# Nanobody design against a Blautia DUF5659 protein

## Target and site

The target was a DUF5659 domain-containing protein from Blautia, possibly a single domain of it.

Target sequence: MQKKFQKAGLIKMNDLKLNKELYKYEDIILVTKVFSHLALIEVEEDNNYWKCRFKNCRYNTEQTELEFENYLIDYINSKGRKNDHL

Starting nanobody: QVQLVESGGGLVQAGGSLTLSCVASGRTSDILEVGWFRQAPGKEREFVAAIRVGFRLTNYADSVKGRFTISRDDAKNTVYLQMNSLKPEETAVYYCAAIASENVNDWNEEYGYWGQGTQVTVSS

The two are predicted to dock like this:
């Protein structure tokens, strides 16, 4: 009940664009793995952005994109606290 | 290894409200998603609502959007279904169900744990 119901409604959705100055590729890829049961997330490099296309979302695509970015921000902030010597 | 127990069902007049509870026990740290389903006599079981544990993600059947709200109390391992503006057509047995990590494979996520259900009766 199943990611396939989300597929037809989401093909036309906008990509999530993440500014390269704010987000590292390695962090994005780690969070895509955390979300692997919620969506297929394809990451493509653009001049200024990491473009994340969300496919087969179990939940609403826009909600999933917002939650992905929130999770990514939380992850970066928690990592920054642990490694506060950057 | 997960047990689910529903409560809060009963008789209510049309337009009324009820809150259902689903208490999880056992290996609750393995729970990924909790959903509510319902089955009226002679009908197929249908999806009502779901909440993804650890994320701010919820889903609702179109027929209940705006009237029903699913929520979770992490400390109590309890998922709630607030049902407002109830209609006689919503008379059914309501089931809580869970997807745990053992119910997930490369291809699919399925509800592998089910409660025994709680009766909701909406009188006209």
């Amino acid at each position: 009940m199943q990611k396939k119901f989300q597929k037809a409604g989401l093909i036309k959705m906008n990509d999530l664009k993440l500014n390269k100055e704010l987000y590292k590729y390695e962090d994005i890829i780690l969070v895509t793995k955390v979300f692997s049961h919620l969506a297929l997330i394809e990451v493509e490099e653009d001049n200024n952005y990491w473009k994340c296309r969300f496919k087969n979302c179990r939940y609403n695509t826009e909600q999933t994109e917002l939650e992905f970015e929130n999770y990514l921000i939380d992850y970066i902030n928690s990592k920054g606290r642990k490694n506060d010597h950057l | 290894q997960v047990q689910l127990v529903e409560s809060g069902g009963g008789l209510v007049q049309a337009g009324g409200s009820l809150t259902l509870s689903c208490v999880a026990s056992g290996r609750t740290s393995d729970i990924l998603e909790v959903g509510w389903f319902r089955q009226a006599p002679g009908k197929e079981r249908e999806f009502v609502a779901a909440i993804r544990v650890g994320f701010r993600l919820t889903n609702y059947a179109d027929s209940v959007k705006g009237r029903f709200t699913i929520s979770r109390d992490d400390a109590k391992n309890t998922v709630y279904l607030q049902m407002n503006s109830l209609k006689p057509e919503e008379t059914a047995v309501y089931y809580c169900a869970a997807i745990a990590s053992e119910n997930v494979n490369d291809w699919n996520e399925e509800y592998g744990y089910w409660g025994q259900g709680t009766q909701v009766t909406v009188s006209s």

The site combined helical target residues, including F35, H37, L38, Q63, E67 and Y71, with target R58 and Y59 in a loop. Numbering is sequential along each chain, not an antibody scheme.

Structures and outcomes alike were computed, so every verdict reflects a predicted interface and not an experiment. Each trial was compared with its parent, the best design up to then.

## CDR2 against the target's loop and helices

In trial 1, the binder substitution N59->I was expected to hurt. Both side chains rested against target Y59, so the contacts did not explain the loss. A branched hydrocarbon may have suited this spot less than a polar amide.

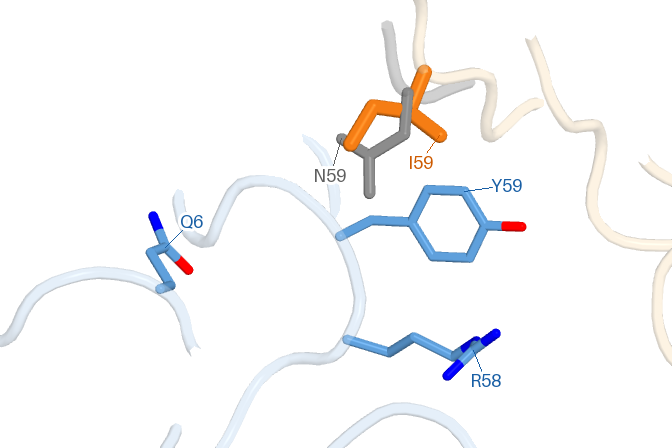
Binder N59->I near target Q6, R58 and Y59, with the old side chain gray, the new one orange and target residues blue. These views use one predicted model apiece and draw its polar contacts as dashes; a bond that most other predictions lack is treated as absent in the text.

Trial 2, R56->L, was also expected to hurt. Leucine kept the backbone hydrogen bond to target E67 and lay against that residue, but could not replace arginine's salt bridge. Binder F55 also lost contact with target Y71.

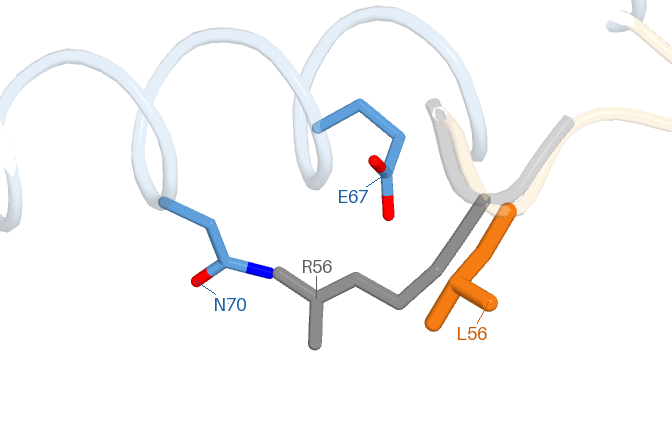
Binder R56->L near target E67 and N70.

With I51->L in trial 3, the prediction was that it would help, and this variant became the parent. Both isomers only grazed target Y59, so any benefit was probably indirect, perhaps through how CDR2 was seated.

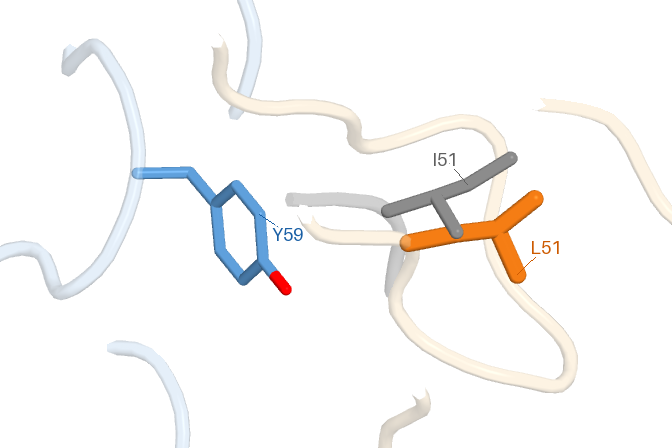
Binder I51->L near target Y59.

Trial 4 combined R52->P, F55->D and L57->T, which were expected to hurt badly. In the parent, all three positions touched target L38, and binder F55 also reached target V34, F35, E67 and Y71. The variant could not be placed reliably. Stripping hydrophobic surface and constraining the backbone with proline were both plausible causes.

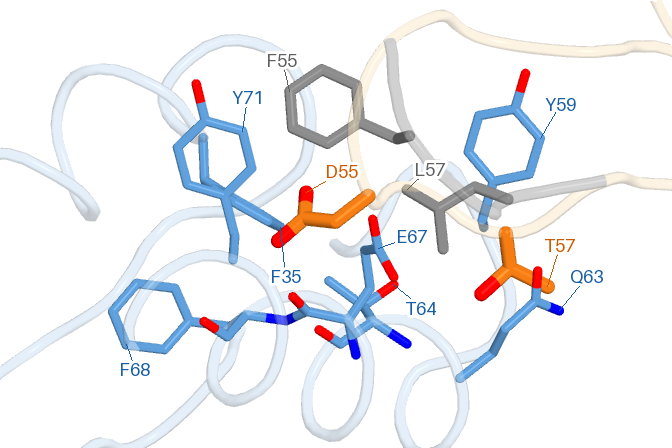
Binder F55->D and L57->T laid onto the parent's pose, near target F35, Y59, Q63, E67 and Y71.

R52->S, in trial 5, was expected to hurt. Serine removed a positive charge from beside target R58 and kept its hold on target Y59, but no longer reached target L38. CDR1 gained packing on target H37, R58 and Y59, while binder F55 left target V34 and binder R56 lost its backbone hydrogen bond to target E67. Those losses may have outweighed the gains.

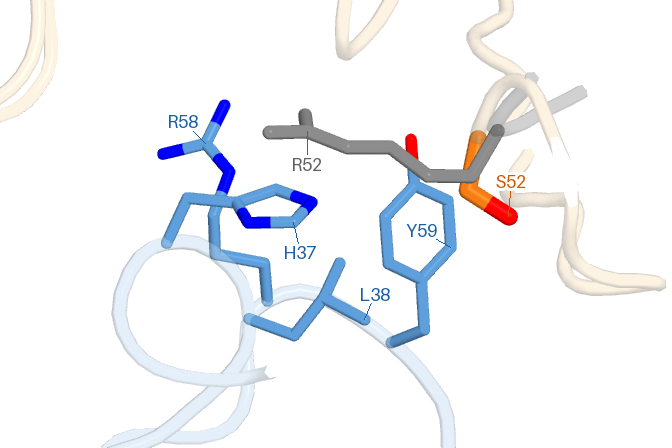
Binder R52->S near target H37, L38, R58 and Y59.

Trial 6 made the charge reversal R56->E, which was expected to hurt. The backbone hydrogen bond to target E67 survived, but the packing there did not. Two neighboring carboxylates likely repelled each other, and new binder contacts with target H37 and R58 did not compensate.

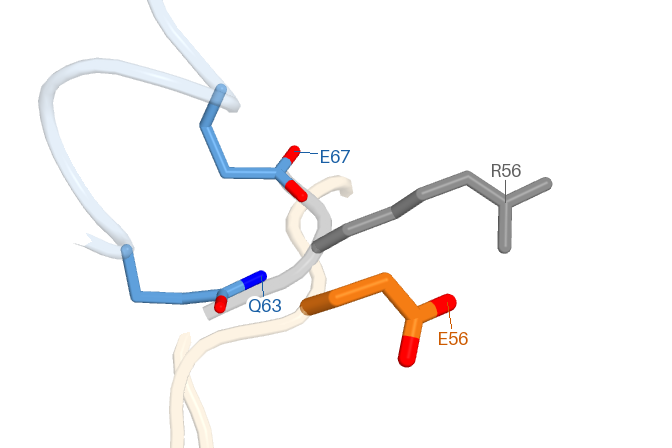
Binder R56->E near target Q63 and E67.

## CDR2 and the flanking loops

Together, N59->Q and Y111->F were expected to hurt in trial 7. Glutamine stayed against target Y59 and added a hydrogen bond to target K3. In CDR3, the tyrosine had only skimmed target R58, whereas phenylalanine formed a backbone hydrogen bond with target M1. These added bonds left the decline unexplained.

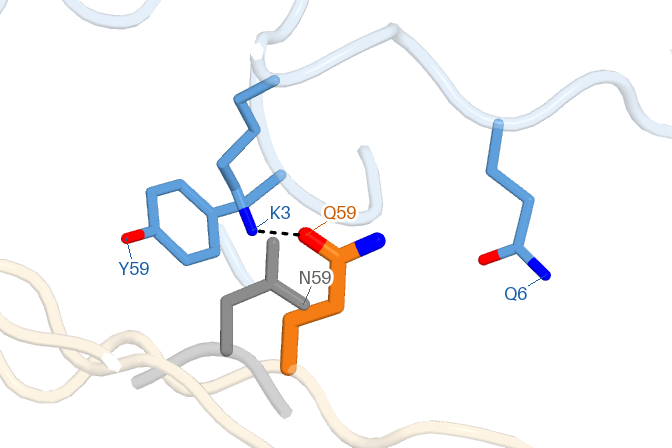
Binder N59->Q near target K3, Q6 and Y59.

Trial 8 paired E33->D with R56->Y and was expected to hurt. The shorter acid in CDR1 hydrogen-bonded to target H37 and Y59 but lost the salt bridge to target R58. Tyrosine added a backbone hydrogen bond to target Q63 but offered target E67 no opposite charge. Either electrostatic loss could have been responsible.

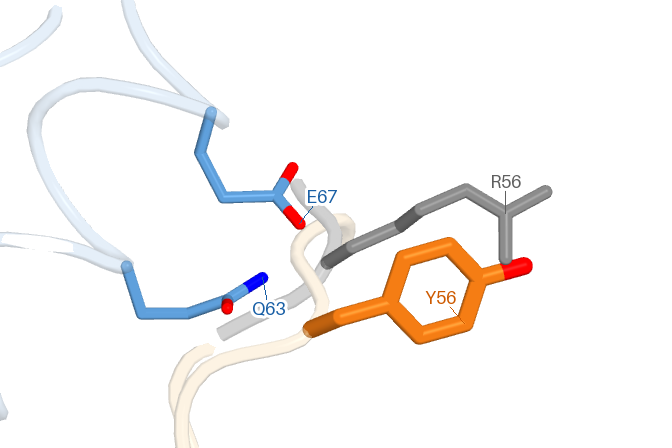
Binder R56->Y near target Q63 and E67.

For G54->Y with L57->F, in trial 9, the expectation was that they would hurt severely. The glycine had sat at the fringe of target Y71, and the leucine had fitted against target L38, Y59, Q63 and E67. No dependable binding arrangement emerged, perhaps because the rings crowded the interface or the loop needed glycine's flexibility.

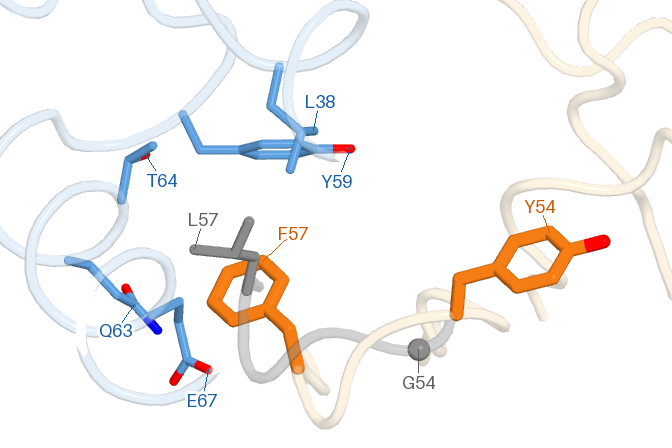
Binder G54->Y and L57->F near target L38, Y59, Q63, T64 and E67.

Trial 10 introduced F55->L, R56->W and N59->P, a set expected to hurt greatly. It replaced the ring on the target's hydrophobic patch, the charge beside target E67 and the amide against target Y59. The model found no trustworthy placement, and no single substitution could be blamed.

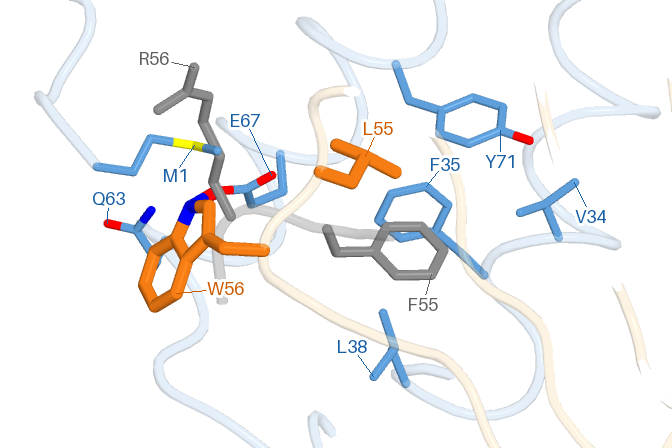
Binder F55->L and R56->W near target V34, F35, L38, E67 and Y71.

## Around target R58 and Y59

In trial 11, R52->A and N59->G were expected to help, and both were carried forward. Alanine kept the packing and backbone hydrogen bond to target Y59 without crowding target R58 with a like charge. Glycine only brushed target F5 and Y59. Binder L32 gained packing on target H37, and binder E33 on target R58 and Y59. Serine at binder position 52 had brought the same gains, so removing the charge was not the whole story. Here, however, the neighboring CDR2 contacts survived.

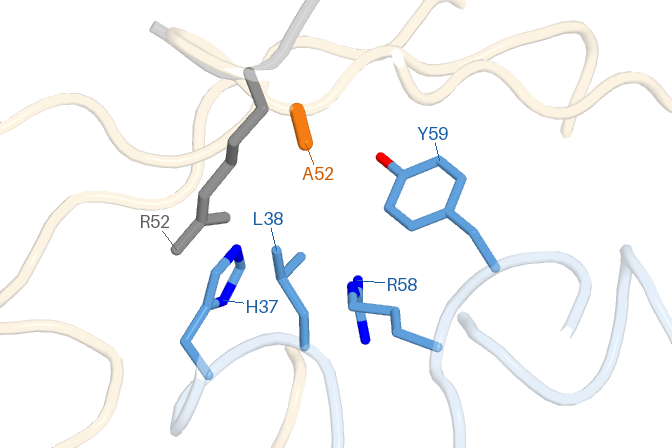
Binder R52->A near target H37, L38, R58 and Y59.

The reversion G59->N in trial 12 was expected to make little difference, and the parent was retained. Asparagine settled back against target Y59, while the binder shifted and lost the contacts of its F47 with target F5 and its L57 with target L38. This pointed to alanine as the source of the preceding gain.

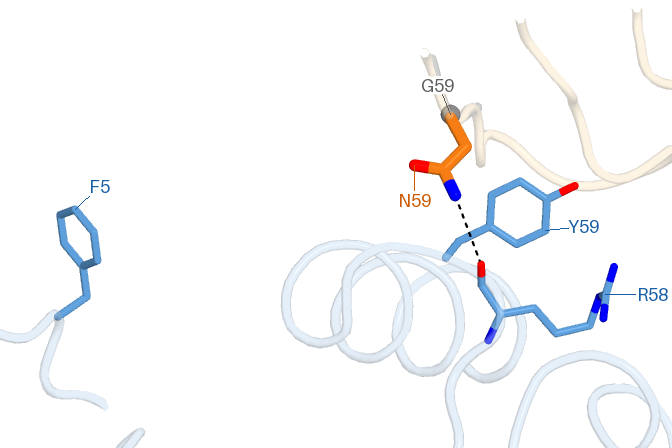
Binder G59->N near target F5, R58 and Y59.

Trial 13 combined T58->S, G59->N and Y111->D, which were expected to help and gave a new parent. Serine, like threonine, hardly met target Y59 and Q63, and asparagine again lay against target Y59. Aspartate gave up tyrosine's contact with target M1 and found no stable partner. Binder N105 gained hydrogen bonds to target H37 and R58, although binder E109 lost its salt bridge to the latter. As G59->N alone had been neutral, the benefit probably involved one or both of the other substitutions, perhaps by repositioning CDR3.

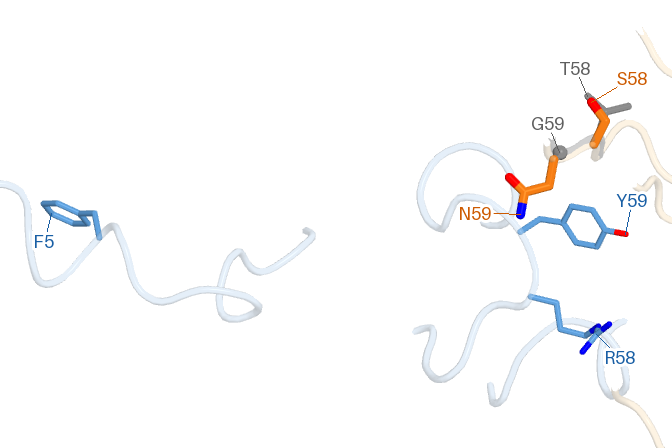
Binder T58->S and G59->N near target F5, R58 and Y59.

## Along the helices at target E67 and H37

R56->K, in trial 14, was expected neither to help nor to hurt, and was not kept. Lysine preserved the positive charge and the backbone hydrogen bond to target E67, though not the salt bridge. Binder D106 gained a salt bridge with target R58, which may have offset that loss.

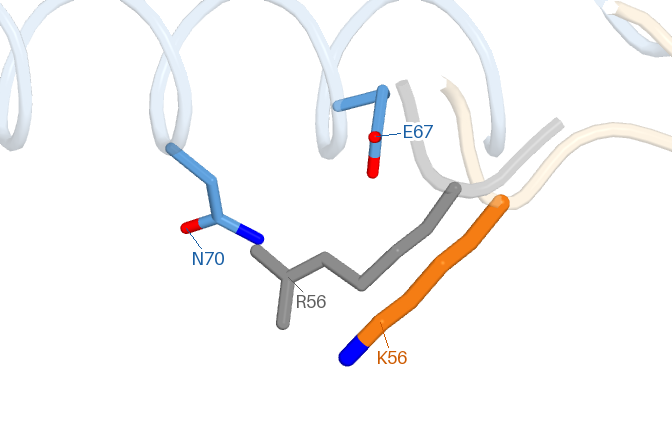
Binder R56->K near target E67 and N70.

On its own, L57->W was expected to hurt heavily in trial 15. Leucine had nestled against target Y59, Q63 and E67, whereas the tryptophan variant had no reliable placement. The space was probably too tight for an indole ring.

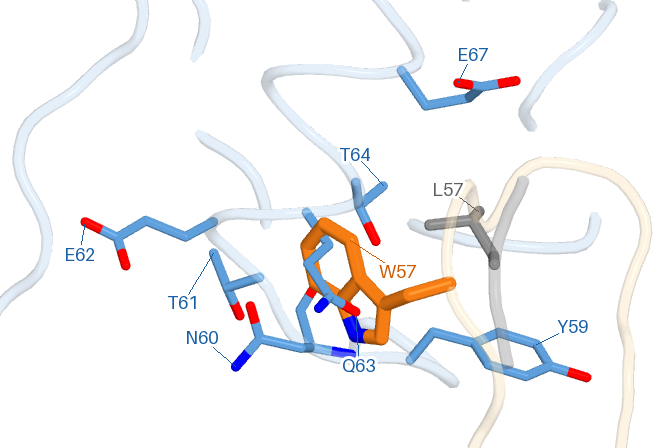
Binder L57->W laid onto the parent's pose, near target Y59, Q63, T64 and E67.

Trial 16 made L32->V and R56->S, a pair expected to hurt. Valine still touched target H37, and serine kept the backbone hydrogen bond to target E67 but lost the salt bridge. The binder shifted, with its F55 leaving target V34 and H37 and its N105 losing the hydrogen bond to target H37. The missing charge fitted earlier trials, though valine may have contributed.

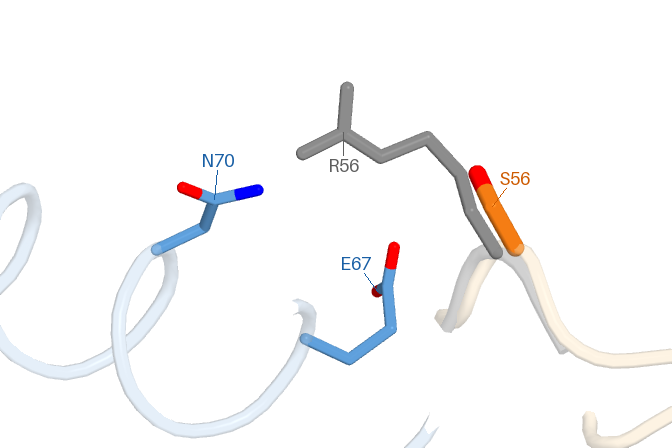
Binder R56->S near target E67 and N70.

## What the target wants from a binder

The best design came from trial 13 and differed from the start by I51->L, R52->A, T58->S and Y111->D. Its interface was modelled with confidence and predicted to be far better than the starting one.

Final nanobody: QVQLVESGGGLVQAGGSLTLSCVASGRTSDILEVGWFRQAPGKEREFVAALAVGFRLSNYADSVKGRFTISRDDAKNTVYLQMNSLKPEETAVYYCAAIASENVNDWNEEDGYWGQGTQVTVSS

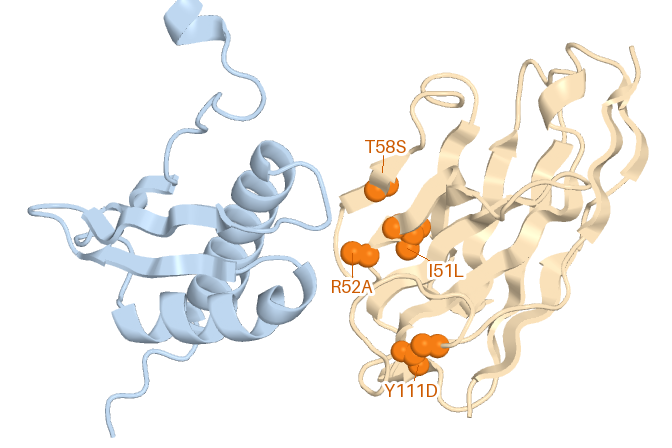
The final complex, with the target pale blue, the binder pale orange and the side chains that differ from the start as orange spheres.

The predictions favored an interface carried by CDR2. Binder F55 spread its ring over target V34, F35, H37, L38, E67 and Y71, although it was never changed alone. Binder position 56 preferred arginine or lysine beside target E67, and position 57 suited a leucine against target Y59 and Q63. Leucine at binder position 51 and a small, nonpolar alanine at 52 both made backbone hydrogen bonds to target Y59, while position 59 accepted asparagine or glycine. On the flanks, binder E33 paired with target R58, and binder L32 and N105 held target H37.

The predictions disfavored neutral or acidic residues at binder position 56, bulky aromatics at 57, serine at 52 and isoleucine at 59. Every variant that combined several changes within binder positions 54 to 57 fared far worse.